Scientist: How does an antibody grip a surface that mixes acidic side chains, which are costly to take out of water, with hydrophobic patches? The target is a heavy metal transport/detoxification protein.

Its sequence: MEKASMYIFGMSCAGCVASVKMALEDVPGVKHAAVDLEQCMAVVEYEAPATVEQLEMAVKEAGFTVEK

The starting antibody Fv: VH: EVQLLESGGGLVQPGGSLRLSCAASGFTIDTYYMSWVRQAPGKGLEWVSSIFVEFDVTYYADSVKGRFTISRDNSKNTLYLQMNSLRAEDTAVYYCAREHSYEDSEEGGLGVWGQGTTVTVSS VL: QAVLTQPASLSASPGASASLTCTLRSGIRLGDYFIQWYQQKPGSPPQYLLRYKSDSNKQQGSGVPSRFSGSKDASANAGILLISGLQSEDEADYYCMIYYFYQAVFGGGTKLTVL

A model of the two together, with the target as the first chain:
């Protein structure tokens, strides 16, 4: 079981949080994610086939900027 | 009632170690972002370390990286701060604080604080 | 260069308003952040007051009187804590805080004196 955190710009409301959480949890191999509006962060617990690159892409495709 | 109680503070020489505890009651720490915040005598608040408890993902202020370790024991509902290689500038009251559950985006802030435990690093 | 800067002290009269500022370092975009505010009285731990990102994205702490409110001054790149109808018990230290790149960052604090 792997863990990752991402710093996310552009989240402005609860709807943004829900969108990012759904996008991350839809990646095959993700067990669950927590998304925090205040901290501008997501924390993800995952295993294969999910990769950090796929997680970052899911956030970007949801319309938000990921910073490493 | 929701409470945090810090313990483990004391007097220690430079280079020494201490482990602080923060016992939580009235809630379980599992789904919370938990923090240590310190305040040197007559000074402002300084964030030290935080943990997303469920994920065991941790963060540290630059001033303590490599010396301090935040951890938890969910079965004891307790947060810890292991402090190694202590320096005089680590002298402070150390507070344990709880943020909202990260599943509740409508609630925010470090809303629950303990009373603090005092660490004095002196020769 | 400090991430957050607060004036060291401020005085105001009972019944008046106090406007406490929390200035973000140049290059940090005010609009991206919740500005959190904390009150601390001598001998006590801090208490969370509120957070403010925008009028549509703000939250008042439980039990915090509505005379405490948050705002932002874009021209000054600053968060603002407004305390209206000042009471003697509002005399305290006030800290702003933001989450910034995986860290929590507090301002240096403002001592509010109510005279």
């Amino acid at each position: 079981m792997e863990k990752a955190s991402m710093y996310i710009f552009g989240m402005s409301c609860a709807g943004c949080v829900a969108s990012v959480k759904m996008a991350l949890e839809d990646v095959p191999g993700v067990k669950h994610a927590a998304v925090d509006l205040e901290q501008c962060m997501a924390v993800v617990e995952y295993e294969a086939p999910a990769t950090v690159e796929q997680l970052e892409m899911a956030v970007k495709e949801a319309g938000f900027t990921v910073e490493k | 009632e929701v409470q945090l109680l810090e313990s483990g503070g004391g007097l220690v020489q430079p280079g020494g170690s201490l482990r602080l505890s923060c016992a939580a009651s009235g809630f379980t720490i599992d789904t919370y972002y938990m923090s240590w915040v310190r305040q040197a005598p007559g000074k402002g608040l300084e964030w030290v370390s935080s943990i997303f408890v469920e994920f065991d993902v941790t963060y540290y202020a630059d001033s303590v990286k490599g010396r301090f370790t935040i951890s938890r024991d969910n079965s004891k509902n307790t947060l810890y701060l292991q402090m190694n290689s202590l320096r005089a500038e680590d002298t402070a009251v150390y507070y344990c604080a709880r943020e909202h559950s990260y599943e509740d985006s409508e609630e925010g802030g470090l809303g629950v604080w303990g009373q603090g435990t005092t660490v004095t690093v002196s020769s | 260069q400090a991430v957050l800067t607060q004036p060291a002290s401020l005085s105001a009269s009972p019944g008046a308003s106090a406007s406490l500022t929390c200035t973000l370092r140049s290059g940090i975009r005010l609009g991206d952040y919740f500005i959190q505010w904390y009150q601390q009285k001598p001998g006590s731990p801090p208490q969370y007051l509120l957070r403010y990102k925008s009028d549509s994205n703000k939250q008042q702490g439980s039990g915090v009187p509505s005379r405490f409110s948050g705002s932002k001054d874009a021209s000054a790149n600053a968060g603002i804590l407004l305390i209206s109808g000042l009471q003697s018990e509002d005399e305290a230290d006030y800290y702003c805080m933001i989450y910034y790149f995986y860290q929590a960052v507090f301002g240096g604090g403002t001592k509010l004196t109510v005279l």

Colleague: Every structure and outcome here is computed, not measured. Numbering runs sequentially along each chain. I mark antibody residues heavy or light; the rest are the target's.

Scientist: Does heavy H100K retain, exceed or fall short of the starting design's binding?

Colleague: It is predicted to fall short. Heavy His100, in CDR-H3, grazes Asp36 and Glu38. Lysine yields no reliable pose, so a positive charge near these acids is apparently not enough.

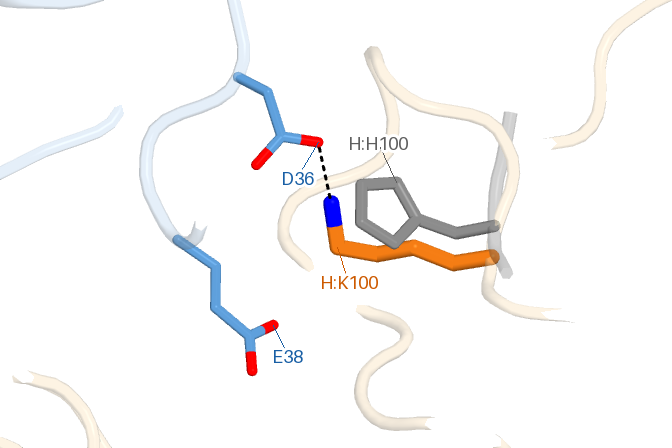
Heavy H100K near Asp36 and Glu38, with the old side chain gray, the new one orange and target residues blue. Only one of the repeated predictions is pictured each time, with dashes for its possible hydrogen bonds; a bond that most other predictions lack is treated as absent in the text.

Scientist: Does heavy F55L with light F101R gain or lose affinity?

Colleague: It gains greatly in predicted affinity, becoming the best design so far. In CDR-H2, heavy Leu55 keeps the backbone hydrogen bond to Lys3 and lies against His32, Val43 and Glu45, giving up Ala33, Ala34 and Val44. In CDR-L3, light Arg101 stays against Tyr7 but trades a backbone bond to it, and contact with Phe9, for a salt bridge to Glu67. That pairing may help, but neither mutation can be credited alone.

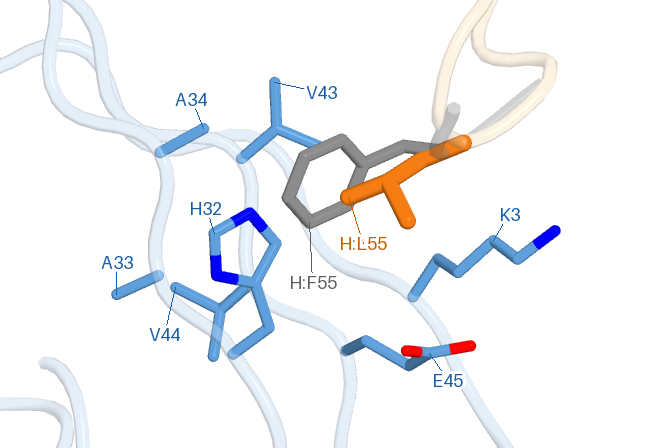
Heavy F55L among Lys3, His32, Val43 and Glu45.

Scientist: Building on that pair, evaluate heavy G109Y with light F34H: better, worse or equivalent?

Colleague: A far worse predicted binder, with no dependable pose. Heavy Gly109 bonds to Glu38 through its backbone, while light Phe34 covers Leu37 and Glu38. Either crowding or a more polar ring could disturb that fit.

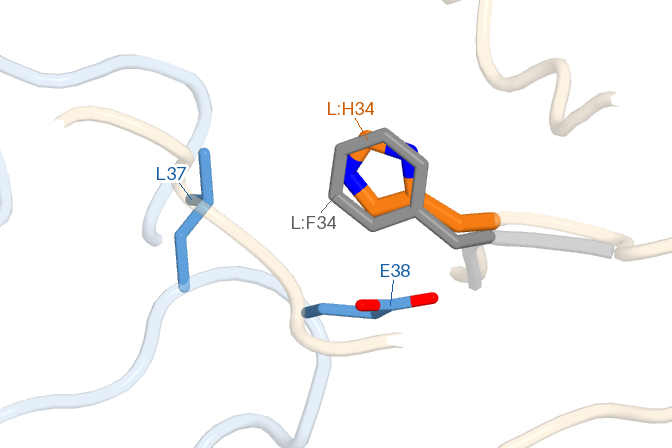
Light F34H by Leu37 and Glu38, overlaid on the earlier design's pose.

Scientist: Does heavy Y102V with light Y33H bind more tightly or more loosely?

Colleague: More loosely, in the prediction. Heavy Val102 still meets Ala34 and Asp36, but light His33 loses tyrosine's hydrogen bond to Tyr7 and contact with Phe9. Those losses may outweigh hydrogen bonds gained elsewhere.

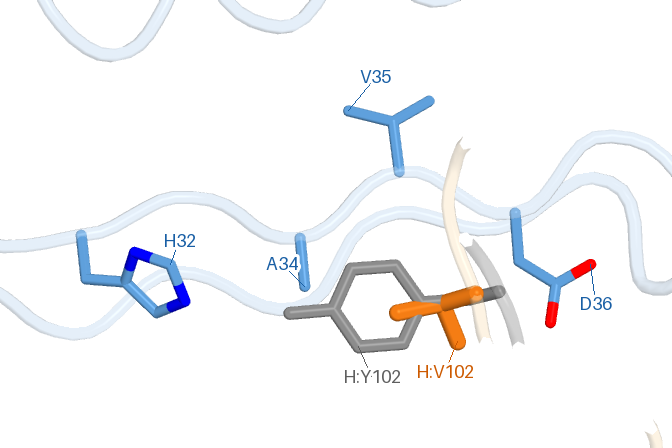
Heavy Y102V beside Ala34 and Asp36.

Scientist: Does heavy Y59H/H100S weaken or strengthen binding?

Colleague: It sharply weakens predicted binding. In the best design so far, heavy Tyr59 hydrogen-bonds to Ser5 and rests on Met41, while heavy His100 bonds to Glu38. Shorter side chains may not reach, though the candidate's placement is uncertain.

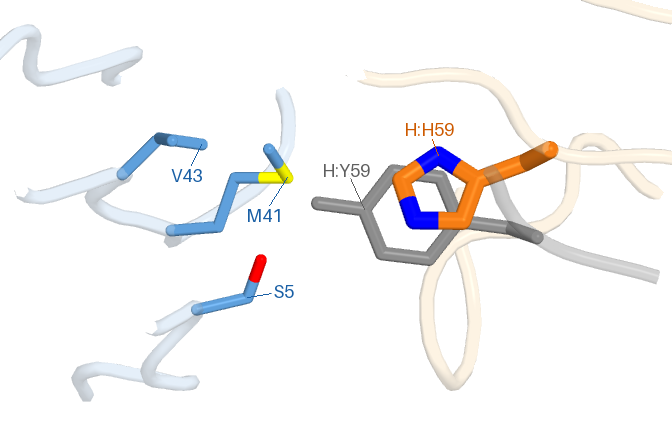
Heavy Y59H near Ser5, Met41 and Val43.

Scientist: Does light D32T reduce affinity?

Colleague: Yes, predicted affinity decreases. Both side chains touch Phe9 from CDR-L1, and heavy Glu99 even gains a bond to Gln39, so the contacts don't explain it.

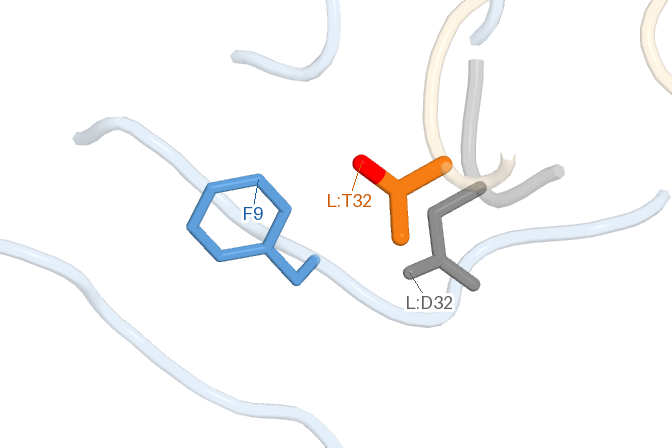
Light D32T beside Phe9.

Scientist: Does light F34L/R51H match, exceed or fall short of the best design so far?

Colleague: It is predicted to fall far short, without a trustworthy pose. Light Phe34 and the framework's light Arg51 both press against Glu38, the arginine forming a salt bridge. Histidine, shorter and mostly neutral, probably cannot replace that, and leucine lacks the flat ring.

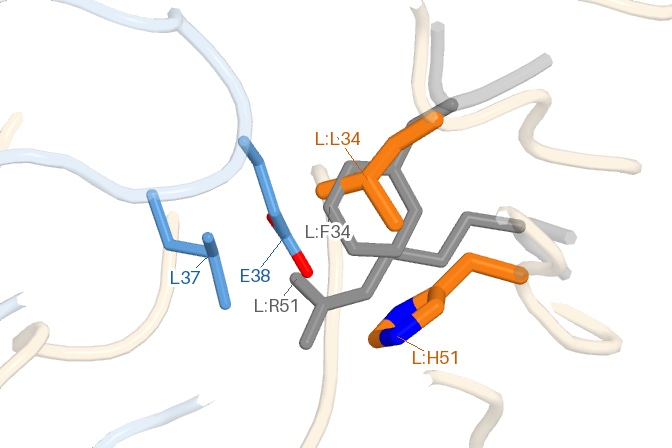
Light F34L/R51H by Leu37 and Glu38.

Scientist: Is heavy Y59E a gain or a loss?

Colleague: A large loss of predicted affinity, leaving the pose unresolved. Like histidine, glutamate presumably cannot both cover Met41 and reach Ser5 as tyrosine's ring and hydroxyl do.

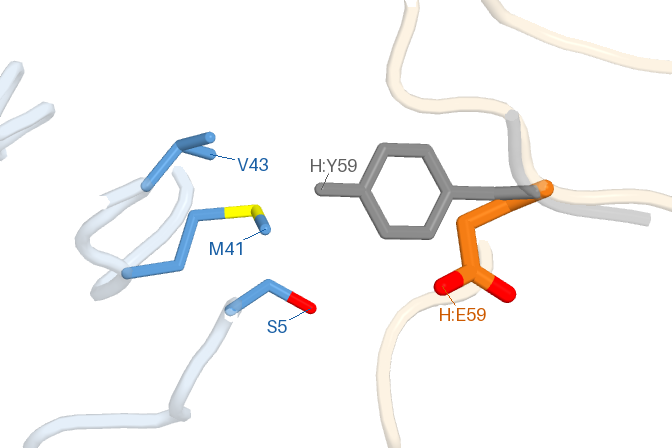
Heavy Y59E near Ser5, Met41 and Val43.

Scientist: Evaluate heavy E99Q: better, worse or equivalent?

Colleague: A far better predicted binder, and it carries forward. Heavy Glu99, in CDR-H3, holds a negative charge near Asp36 and Glu38. Glutamine is similar in size but neutral, and hydrogen-bonds to Asp36 and Gln39. Replacing repulsion with a donor likely outweighs the bond heavy His100 loses to Glu38.

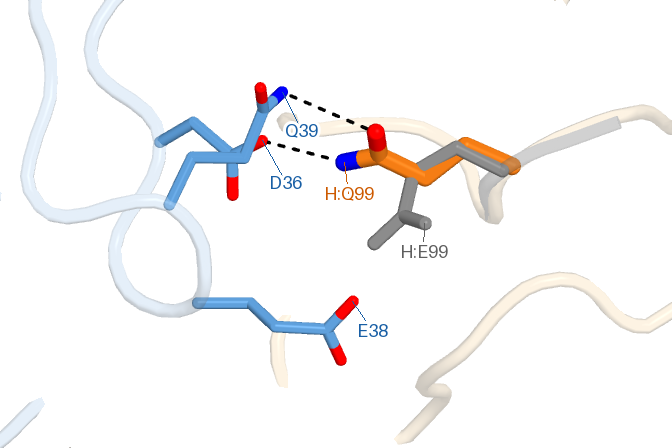
Heavy E99Q among Asp36, Glu38 and Gln39.

Scientist: From there, does heavy L55F/H100D bind more tightly or more loosely?

Colleague: Much more loosely, by prediction, with no settled pose. It restores a bulky ring where heavy Leu55 meets His32, Val43 and Glu45, and puts an acid where heavy His100 touches Glu38. This candidate cannot separate the two effects.

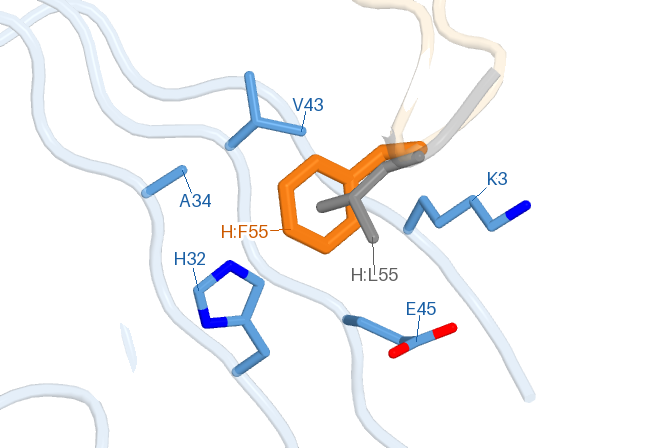
Heavy L55F near His32, Val43 and Glu45, overlaid on the earlier design's pose.

Scientist: Does heavy H100D alone weaken or strengthen binding?

Colleague: It greatly weakens modelled binding, and the pose is again uncertain. Repulsion from Glu38 is plausible, but lysine also fares worse here, so histidine's shape probably matters too.

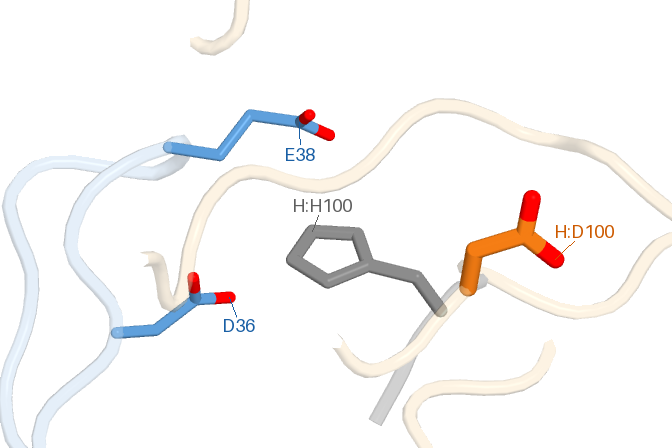
Heavy H100D near Asp36 and Glu38, overlaid on the earlier design's pose.

Scientist: Does heavy G108Y reduce affinity?

Colleague: Yes, computed affinity drops steeply. Heavy Gly108 only brushes Glu38. Tyrosine lies against it, but light Gln36 and light Arg51 lose their packing there, suggesting the ring intrudes on better partners.

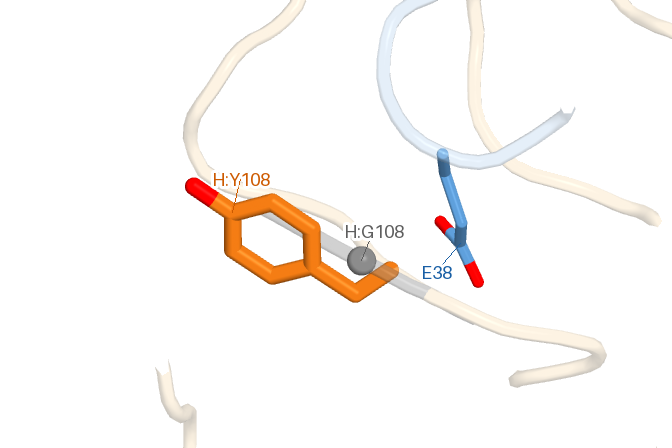
Heavy G108Y beside Glu38.

Scientist: Does light Y102G match, exceed or fall short of the best design so far?

Colleague: It is predicted to exceed it, and is kept. Light Tyr102, in CDR-L3, bonds to the backbone of Ser5 and Tyr7 and also contacts Met6 and Met41. Glycine merely skims Tyr7, Gln39 and Met41. The contacts don't explain the gain; perhaps the loop sits with less strain.

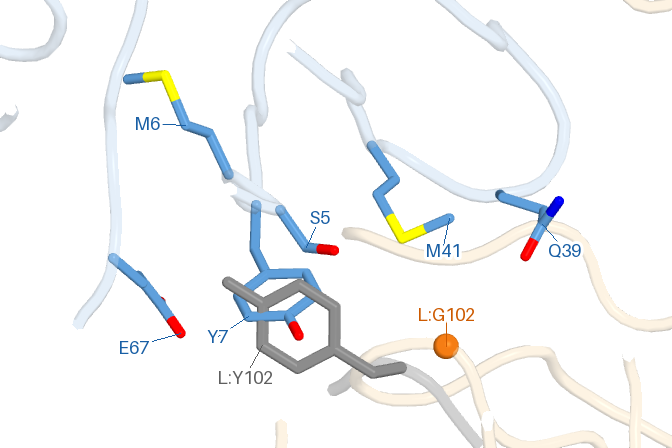
Light Y102G near Ser5, Met6, Tyr7 and Met41.

Scientist: With that included, does heavy Y33S/L55Q gain or lose affinity?

Colleague: It loses a great deal of predicted affinity. Heavy Tyr33, in CDR-H1, covers Gln39 and Met41, whereas serine scarcely reaches Gln39. Heavy Gln55 keeps the backbone bond to Lys3 but leaves His32. Poorer packing at either site could be responsible.

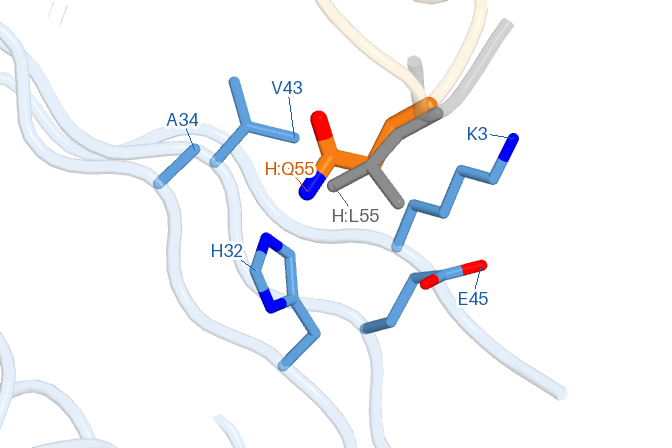
Heavy L55Q among Lys3, His32, Val43 and Glu45.

Scientist: Evaluate light R101P: better, worse or equivalent?

Colleague: A far worse predicted binder. Light Arg101 now lies against Tyr7 and Lys68, without its Glu67 salt bridge. Proline keeps only Tyr7, and its rigid backbone may distort the loop.

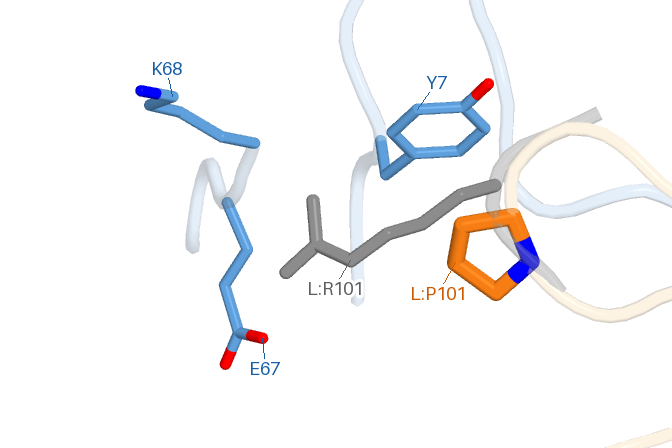
Light R101P near Tyr7, Glu67 and Lys68.

Scientist: Does light Q36N/N57T bind more tightly or more loosely?

Colleague: Far more loosely, as modelled. The shorter light Asn36 still bonds to Glu38 but no longer packs against it. In CDR-L2, light Thr57 loses asparagine's bond to the Ser12 backbone. Reach may matter at both sites.

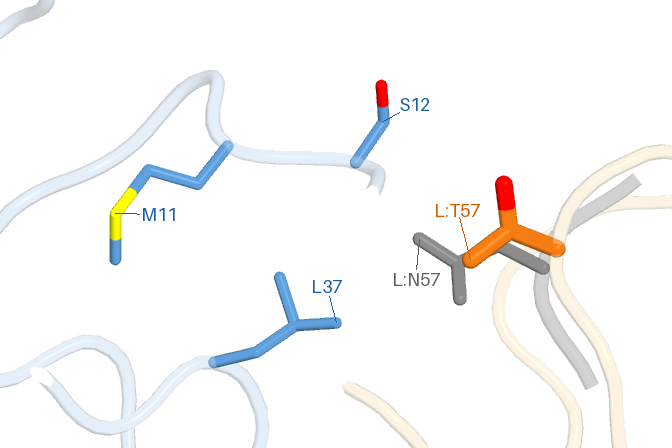
Light N57T near Met11, Ser12 and Leu37.

Scientist: Does heavy L55R with light R101A weaken or strengthen binding?

Colleague: It severely weakens predicted binding. Heavy Arg55 gains a salt bridge to Glu45 and a bond to His32, but heavy Glu54 loses its bond to His32, and heavy Gln99 its bond to Gln39. Light Ala101 leaves Lys68 and hardly reaches Tyr7. The new charge pair apparently cannot compensate.

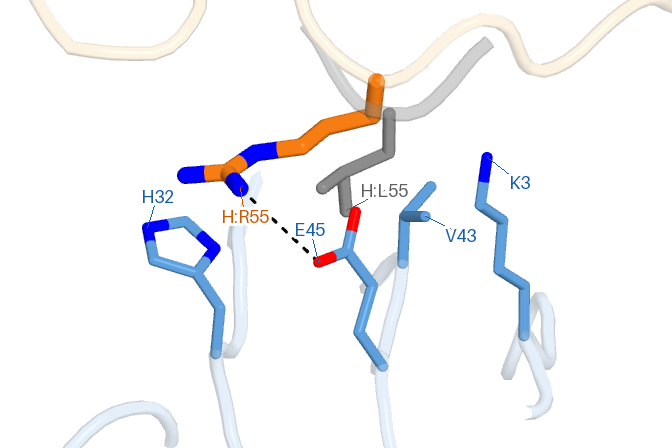
Heavy L55R among Lys3, His32, Val43 and Glu45.

Scientist: Which design is best overall?

Colleague: Heavy F55L/E99Q with light F101R/Y102G, predicted to bind far better than the start, with a confidently modelled interface.

Its sequence: VH: EVQLLESGGGLVQPGGSLRLSCAASGFTIDTYYMSWVRQAPGKGLEWVSSIFVELDVTYYADSVKGRFTISRDNSKNTLYLQMNSLRAEDTAVYYCARQHSYEDSEEGGLGVWGQGTTVTVSS VL: QAVLTQPASLSASPGASASLTCTLRSGIRLGDYFIQWYQQKPGSPPQYLLRYKSDSNKQQGSGVPSRFSGSKDASANAGILLISGLQSEDEADYYCMIYYRGQAVFGGGTKLTVL

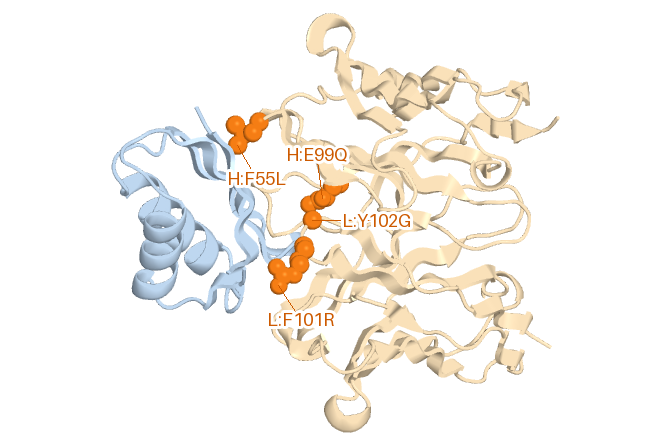
The final complex, with the target pale blue, the binder pale orange and side chains that differ from the start as orange spheres.

Scientist: What does this target want from a binder?

Colleague: The predictions favor a neutral amide at heavy 99, bonding to Asp36 and Gln39. They favor surrounding Glu38 with light Arg51's charge, light Gln36's amide and the rings of light Phe34 and heavy His100, with glycines at heavy 108 and 109 leaving room.

Elsewhere they favor tyrosines at heavy 33 and 59 over Met41, arginine at light 101 against Tyr7, glycine at light 102 and aspartate at light 32. Heavy Leu55, light Tyr33 and light Asn57 also look worth keeping, though these and several others are judged only through paired mutations. They disfavor acids facing Asp36 and Glu38, bulk that displaces Glu38's partners, and shortening the side chains that reach it.